# Minibinder design against an SDR family oxidoreductase

Target sequence: MGQGFQHERQSVWLLSRLVAKKMLEQKSGRIINITTVGAEKAELGMAAYGCSKAALKMLTRCMAREWAQYGINVNAVGPGLTRTDFSKPIWSNPEVAKHVAMAIPKGRLAEPEEIVGAVLFLASDAAGFITGQSIYVDGGTLTT

Starting binder: MKNRNILVQVTAYDDELGFTIIGALYVDKDGKKSESDKNPDLKDPEVKELLELLKLIGEELLKRFKEEQ

Predicted complex (target, then binder):
């Protein structure tokens, strides 16, 4: 168990470290960190969305500050509850979906394309002067 | 995003480990995709949702690279 878990973690770390080294050598790159705005529970929209928000924000800011001199932008996207295969039990059940709508100011789950759009924007030339920032695609959930 | 290295990585907070990277997607300047998406045994159920989103992001990034050609 522990050996297998550590090996798998090393593989993910290896990819990220190799890519970062390449970006530093090329003095060009976009890093987009994705993390949850919610808590560790599977509760709809209302779960303690902010408990890790300060930590995500600080991680992104520290990386951005360190690597801006190398032409590397580092930003974050915090998706709210999104219509994915994982969340199908929520959006395929009308009563559960209704509860979710009550907890999200925009009254619905995000579509995956809405999360992707934020990532594409941060990866684009239009975001060239944006680094160290976090964009929350949550239908207003953080205002509650 | 053509001619740009793009790394998208899923970070998770664990009380023991702090922030860690649990999935990564890389699209290089030529549009070649690489990924590492082993699902670690974390207690955060949102981890699975974030990894699903990472896969969807990879698909759309590749579509955008093709459209920009």
């Amino acid at each position: 168990m522990g050996q297998g878990f550590q090996h798998e973690r090393q593989s993910v770390w290896l990819l990220s470290r190799l890519v970062a080294k390449k970006m530093l050598e090329q003095k060009s790159g976009r890093i987009i960190n994705i993390t949850t705005v919610g808590a560790e529970k599977a509760e709809l929209g209302m779960a303690a969305y902010g408990c890790s928000k300060a930590a995500l924000k600080m991680l992104t800011r520290c990386m951005a500050r360190e690597w801006a001199q190398y032409g590397i932008n580092v930003n974050a996207v915090g998706p709210g509850l999104t219509r994915t295969d994982f969340s199908k039990p929520i959006w395929s059940n009308p009563e559960v979906a209704k509860h979710v709508a009550m907890a999200i100011p925009k009254g619905r789950l995000a579509e995956p394309e809405e999360i992707v759009g934020a990532v594409l924007f941060l990866a684009s030339d239009a975001a060239g002067f944006i680094t160290g920032q976090s964009i929350y695609v949550d239908g207003g959930t953080l205002t509650t | 995003m053509k001619n740009r290295n793009i790394l998208v990585q899923v970070t998770a907070y664990d009380d023991e480990l702090g922030f860690t990277i649990i999935g990564a997607l890389y699209v290089d300047k030529d549009g070649k995709k690489s990924e590492s998406d082993k699902n670690p045994d974390l207690k955060d159920p949102e981890v699975k949702e974030l990894l699903e989103l990472l896969k969807l992001i990879g698909e759309e990034l590749l579509k955008r690279f093709k459209e920009e050609q």

All structures and substitution effects here are computed predictions, not measurements.

## 1. L17Y, K29S, S34G

In the starting binder, L17 rests against target R9, while K29 and S34 graze target Q26 and L15. This mutant is expected to weaken the complex. S29 still grazes Q26, but Y17 and G34 find no steady partner. Losing the leucine's packing may be the main cost.

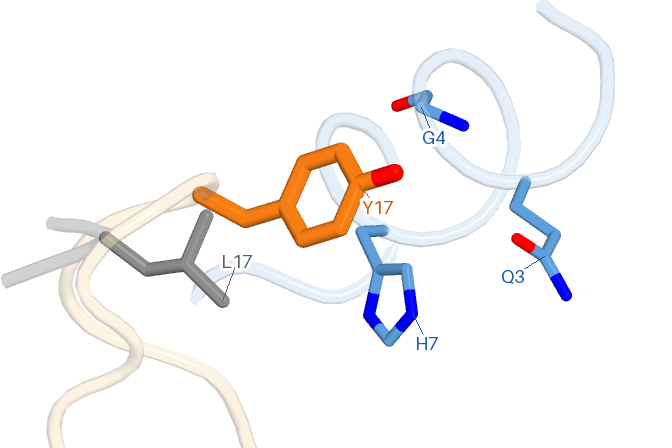
L17Y near target Q3, G4 and H7, with the old binder overlaid on the new pose (old side chain gray, new orange, target blue). Only one of the repeated predictions is pictured each time, with dashes for its possible hydrogen bonds; the discussion ignores those that don't recur across predictions.

## 2. N5Y, I57L, E60A

Binder N5 hydrogen-bonds to target Q26 and touches M23. On the binder's helix, I57 meets target V116 and V119, and E60 meets V116. The prediction flags a possible affinity loss. Y5 adds packing on target K22 but gives up the Q26 bond, L57 keeps its partners, and A60 moves to target L120. The whole pose shifts, making the cause hard to locate.

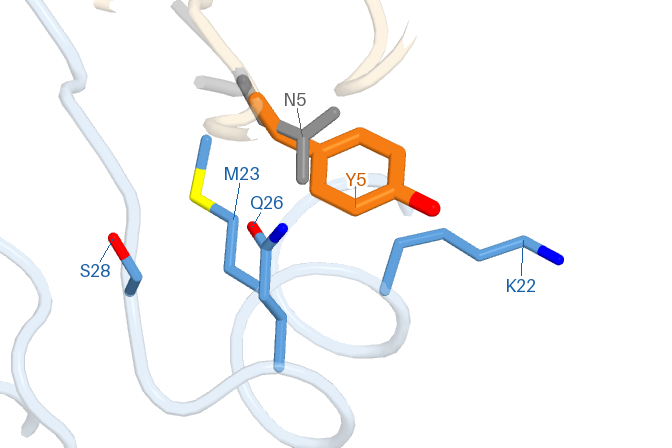
N5Y beside target K22, M23 and Q26.

## 3. R4K, V8I, L53K

Binder R4 bonds to the target A123 backbone and forms a salt bridge with D125. V8 lies on target I32 and I34, and L53 on P79, T84 and I115. Calculations indicate that the mutant strongly disfavors complex formation. K4 keeps the bridge without the backbone bond, I8 also reaches target V119, and K53 touches only target T82. A charge in the leucine's largely nonpolar site is the likeliest problem.

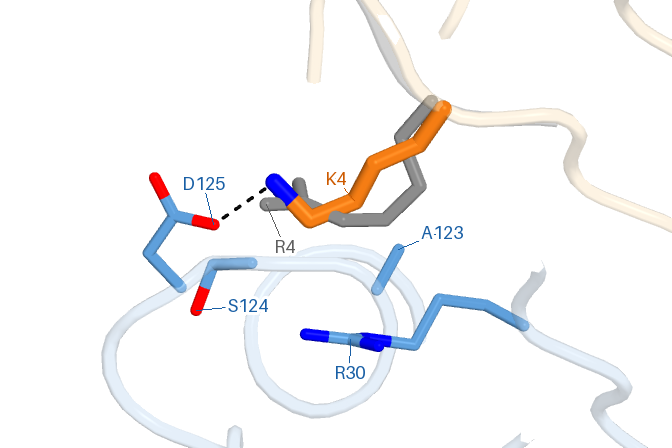
R4K beside target R30, A123 and D125.

## 4. N3G, R4K, E49M

Binder N3 has no steady contact, R4 pairs with target D125, and E49 touches target F86 and bonds to the T82 backbone. These substitutions are predicted to benefit binding, and the mutant becomes the parent. G3 grazes target S28, K4 retains the salt bridge, and M49 settles against target L81, T82 and T84. Removing a charge beside this loop may help, though no substitution is isolated. Lysine at position 4 is evidently tolerable.

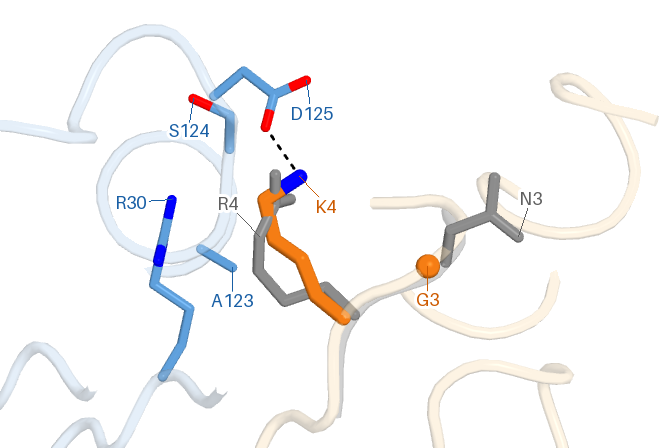
R4K and N3G, with target R30, A123 and D125.

## 5. Q9D, K38M, E52M

Binder Q9 hydrogen-bonds to target S16 and N33, K38 grazes target V12, and E52 bonds to the backbone of target D85 and F86. Modelled binding is weaker than the parent's. D9 keeps the backbone pairing between binder and target strands but loses its side-chain bonds. M38 reaches target E8, and M52 retains only target T84. The lost hydrogen bonds plausibly outweigh any relief of repulsion near D85.

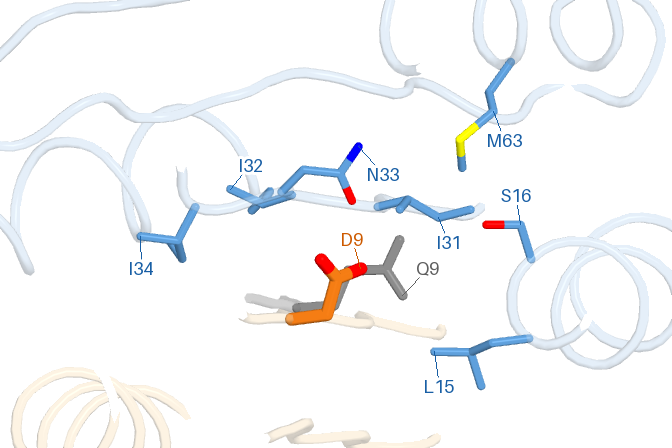
Q9D among target S16, I32, N33 and I34.

## 6. V8Y, L17D, K29A

Binder V8 sits on target I32 and I34, L17 touches target R9, and K29 skims target Q26. With these substitutions, the complex is predicted to form far less readily. Y8 trades I34 for target V119, while D17 and A29 have no steady partners. The ring may be too bulky, and position 17 again loses its packing.

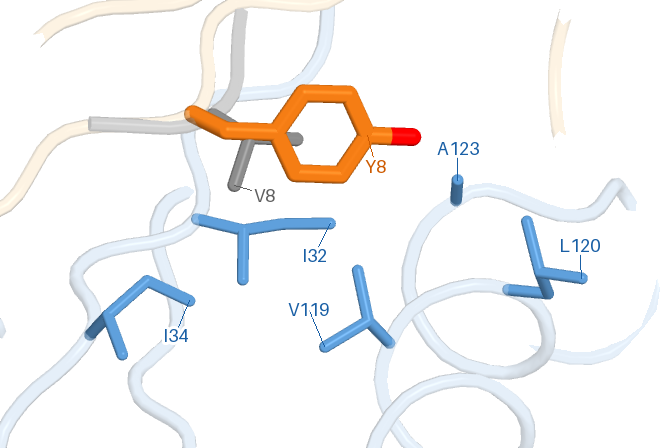
V8Y among target I32, I34 and V119.

## 7. L7T, Q9V, L50V

Binder L7 contacts target V19 and I31, Q9 bonds to target S16 and N33, and L50 touches target T36 and P79. The complex is expected to be much weaker. T7 loses I31, V9 keeps only backbone bonds, and V50 moves to target I34. Strand pairing survives, suggesting that it cannot make up for shorter side chains.

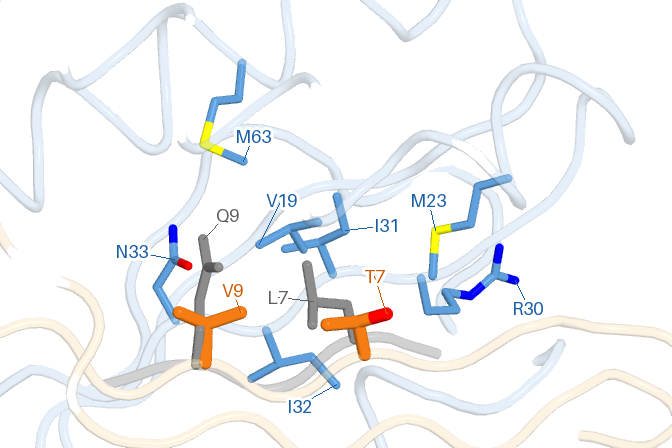
L7T and Q9V, with target V19, I31 and N33.

## 8. Y13R, P45I, R64Q

Binder Y13 and P45 brush target E40 and F86, and R64 leans on target L120. The prediction flags little change in affinity, so the parent stays. R13 gains target Y49, I45 still brushes F86, and Q64 loosens from L120. These peripheral sites seem tolerant.

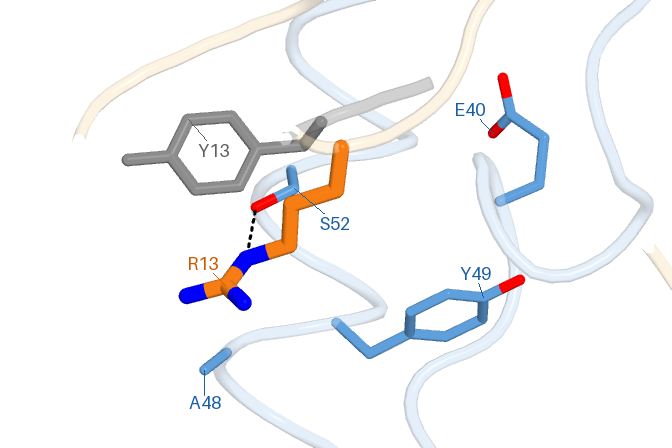
Y13R near target E40 and Y49.

## 9. I6L, E16R, Y26L

Binder I6 touches target A123, E16 has no steady partner, and Y26 covers target V19. Calculations indicate that the mutant disfavors the complex. L6 adds target R30 and I32, R16 stays unengaged, and L26 only grazes target V19 and M23. Reduced cover of V19 may contribute, as may binder V8 slipping off target I32.

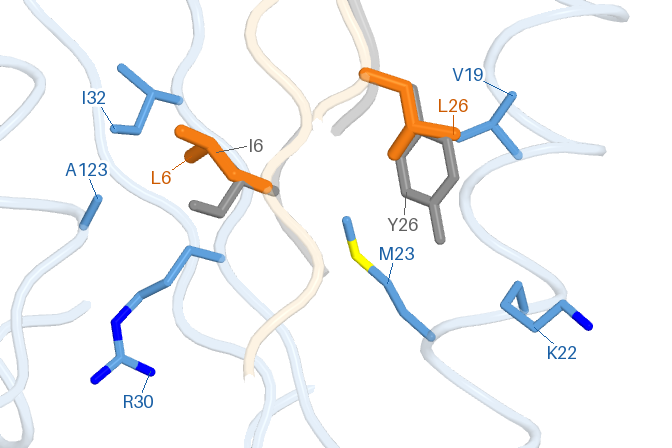
I6L and Y26L, with target V19, I32 and A123.

## 10. K4A, Q9M, F19L

Binder K4 pairs with target D125, Q9 bonds to target S16 and N33, and F19 lies on target A55 and L56. The set is predicted to be detrimental to binding. L19 keeps L56 and reaches target S52, but A4 cannot form the salt bridge and M9 loses the side-chain bonds. Those polar losses are the likely cause.

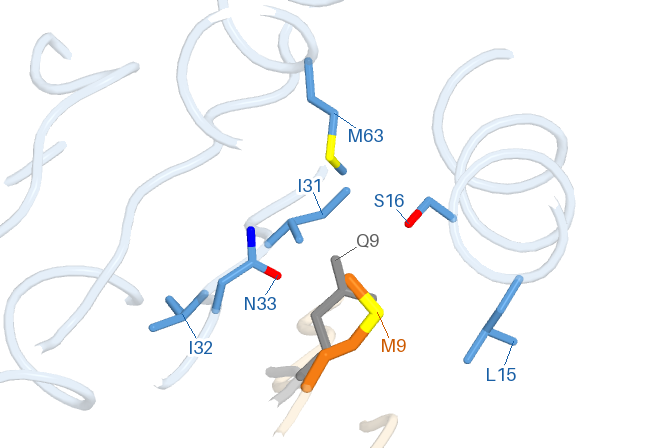
Q9M near target S16 and N33.

## 11. V10A, P45E, M49Q

Binder V10 touches target I34, P45 grazes target F86, and M49 lies along target L81, T82 and T84. Modelled binding is essentially unchanged, and the parent is kept. A10 and E45 make only light contact, while Q49 bonds to the backbone of target G80 and T82. Hydrogen bonding apparently can replace methionine's packing here.

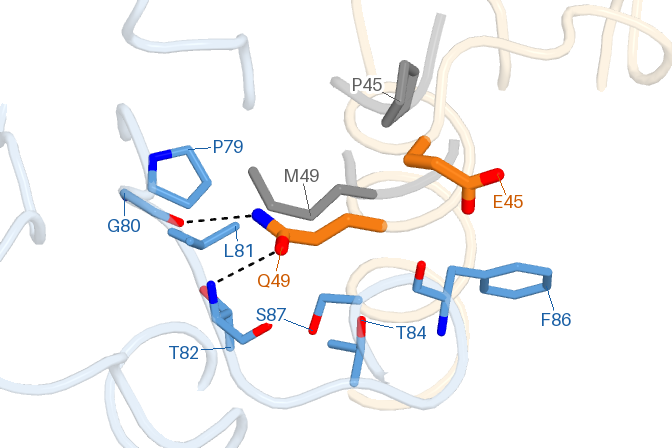
M49Q and P45E, with target G80, T82 and F86.

## 12. Q9I, V10Y, I22L

Binder Q9 bonds to target S16 and N33, V10 meets target I34, and I22 skims target V12. The complex is predicted to form less readily. I9 still touches N33 but without side-chain bonds, Y10 keeps I34, and L22 disengages. Every Q9 replacement has lost these bonds and fared worse, which suggests they matter, although other substitutions were always present.

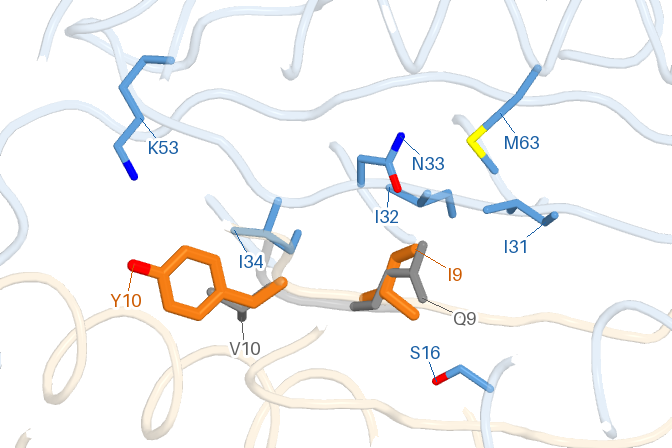
Q9I and V10Y, with target S16, N33 and I34.

## 13. L7R, E60D, L61V

Binder L7 contacts target V19 and I31, E60 spans target V116 and L120, and L61 touches L120. The mutant is expected to weaken the complex. R7 loses I31, as threonine did, D60 loses L120, and V61 keeps it. Position 7 probably needs a nonpolar side chain that reaches I31.

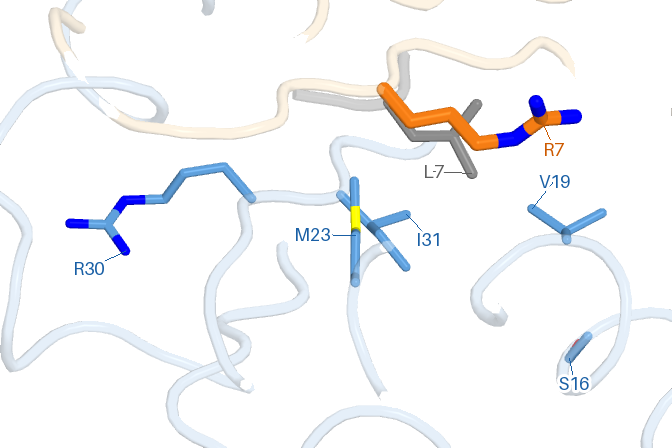
L7R near target V19 and I31.

## 14. F19P, G23A, K48L

Binder F19 rests on target A55 and L56, G23 grazes target V12, and K48 touches target F86. The prediction flags a possible affinity gain, and this mutant becomes the parent. P19 only skims its site, while A23 and L48 keep the same partners. Binder Y13 now packs against target A55 and L56 and makes a backbone hydrogen bond with K41. Proline may make room for that tyrosine, and leucine may suit F86's ring better than lysine, but neither effect is isolated.

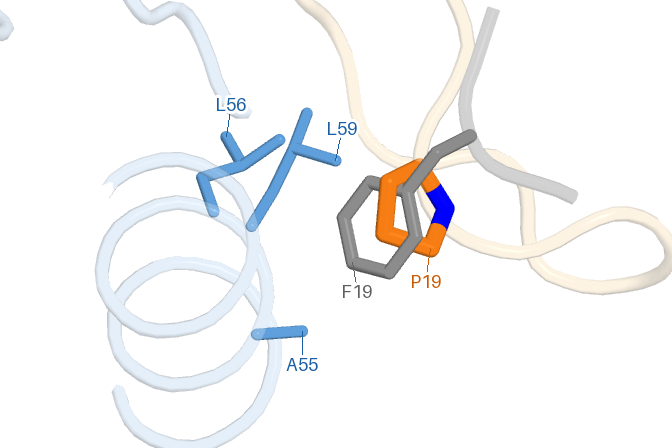
F19P beside target A55, L56 and L59.

## 15. A12F, I21L, E60L

Binder A12 grazes target T36 and L56, I21 contacts target V12 and W13, and E60 spans target V116 and L120. Calculations indicate that the mutant strongly disfavors the complex. F12 gains no firm contact, L21 moves to target L15, and L60 loses L120. Binder T11 and Y13 lose backbone bonds to target T36 and K41, so the ring may disturb the strand's end.

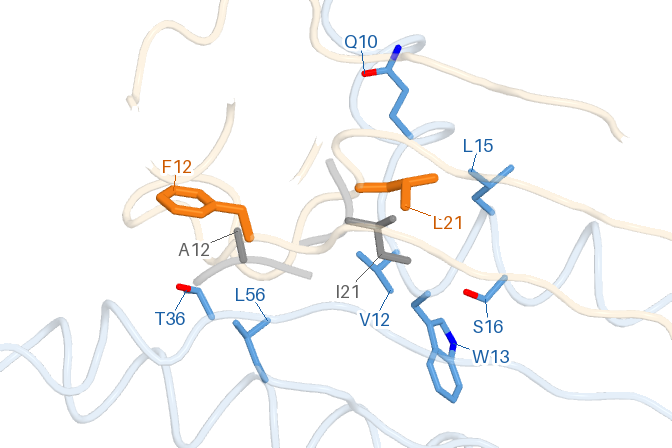
I21L and A12F, with target W13, L15, T36 and L56.

## 16. T11I, Y13H, S36N

Binder T11 pairs with the target backbone at I34 and T36, Y13 contacts target K41, S52, A55 and L56, and S36 skims target V12 and L15. The set is predicted to be neutral for binding and is not kept. I11 loses the T36 bond but gains target V12 and L56, H13 bonds to S52, and N36 disengages. Gains and losses seem to cancel.

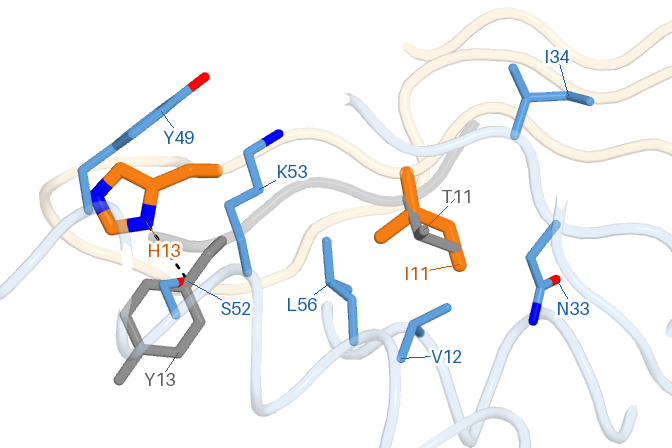
T11I and Y13H, with target V12, S52 and L56.

## 17. V10E, K38W, L53F

Binder V10 grazes target I34 and T36, K38 touches target V12, and L53 nestles among target P79, T82, T84, P112 and I115. Modelled binding is far weaker than the parent's. E10 meets I34, W38 reaches target H7, Q10 and L15, and F53 keeps the leucine's partners. However, the pose shifts and binder T11 unpairs from target I34. Added bulk or a charge beside I34 could be responsible.

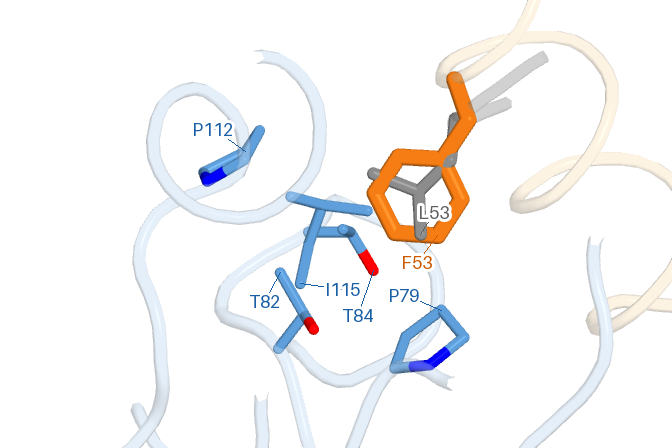
L53F among target P79, T84, P112 and I115.

## 18. D15E, S36I, K38R

Binder D15 forms a salt bridge with target K41, while S36 lightly touches target V12 and L15, and K38 rests on V12. The complex is predicted to form about as readily, so the parent stands. E15 loses the bridge, while I36 and R38 pack against target V19 and L15. Either the bridge contributes little or the new packing offsets it.

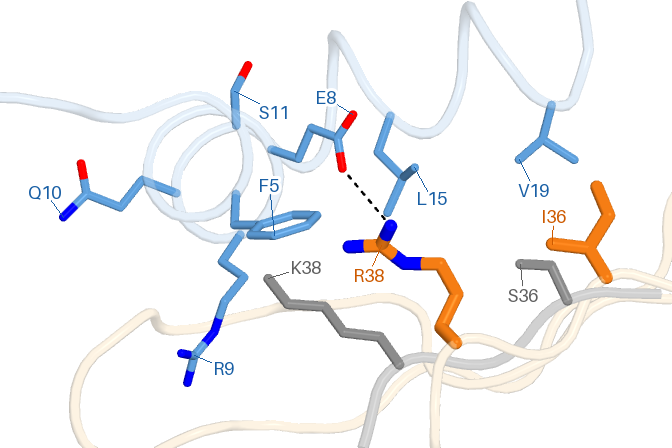
K38R and S36I, with target L15 and V19.

## 19. A12V, K38R, M49Q

Binder A12 skims target T36 and L56, K38 meets target V12, and M49 lines target L81, T82 and T84. The complex is expected to be about as strong, and the parent stays. Binder V12 packs against target T36, R38 keeps the lysine's partner, and Q49 again bonds to the target G80 and T82 backbone. These modest changes appear to be accommodated.

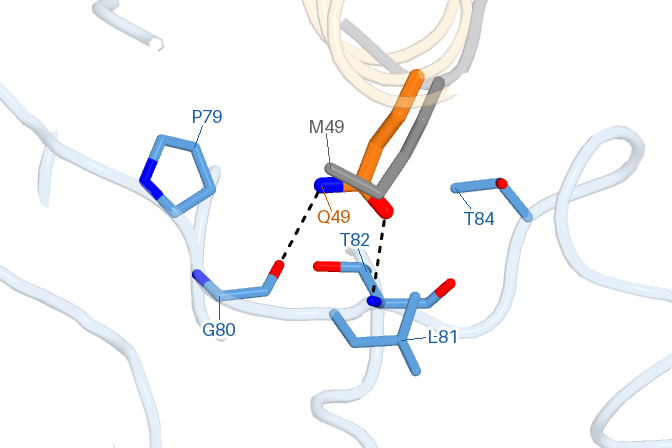
M49Q beside target G80, L81 and T82.

## Final design

Mutant 14 is the best overall, carrying N3G, R4K, E49M, F19P, G23A and K48L. It is predicted to bind better than the starting binder, with a confidently modelled interface.

Final binder: MKGKNILVQVTAYDDELGPTIIAALYVDKDGKKSESDKNPDLKDPEVLMLLELLKLIGEELLKRFKEEQ

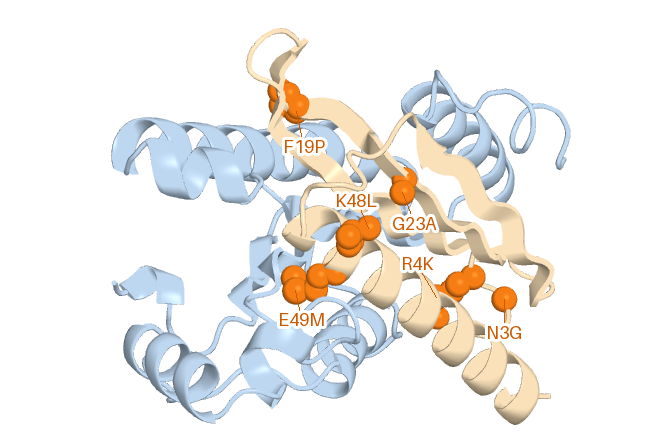
The final complex, with the target pale blue, the binder pale orange and substituted side chains as orange spheres.

## What the predictions favor

The predictions favor a binder strand, residues 5 to 11, paired with target R30 to T36. Along it, they prefer leucine at 7 for target V19 and I31, compact valine at 8 for I32 and I34, and glutamine at 9 to hydrogen-bond with N33. Lysine or arginine at 4 supplies a salt bridge to target D125.

On the binder's helix, L50, L53, L56, I57 and L61 provide aliphatic cover from target P79 across to P112, I115, V116, V119 and L120, with E60 spanning V116 and L120. Either methionine or glutamine at 49 suits the target loop around T82. Proline at 19 and leucine at 48 arrive together in an improved mutant, while binder positions 13, 36 and 45 tolerate variation.

Because substitutions always come in groups, the cautions are inferences: avoid charge or a large ring at binder position 53, extra bulk at 8, a large ring at 12, polar residues at 7, and losing Q9's side-chain hydrogen bonding.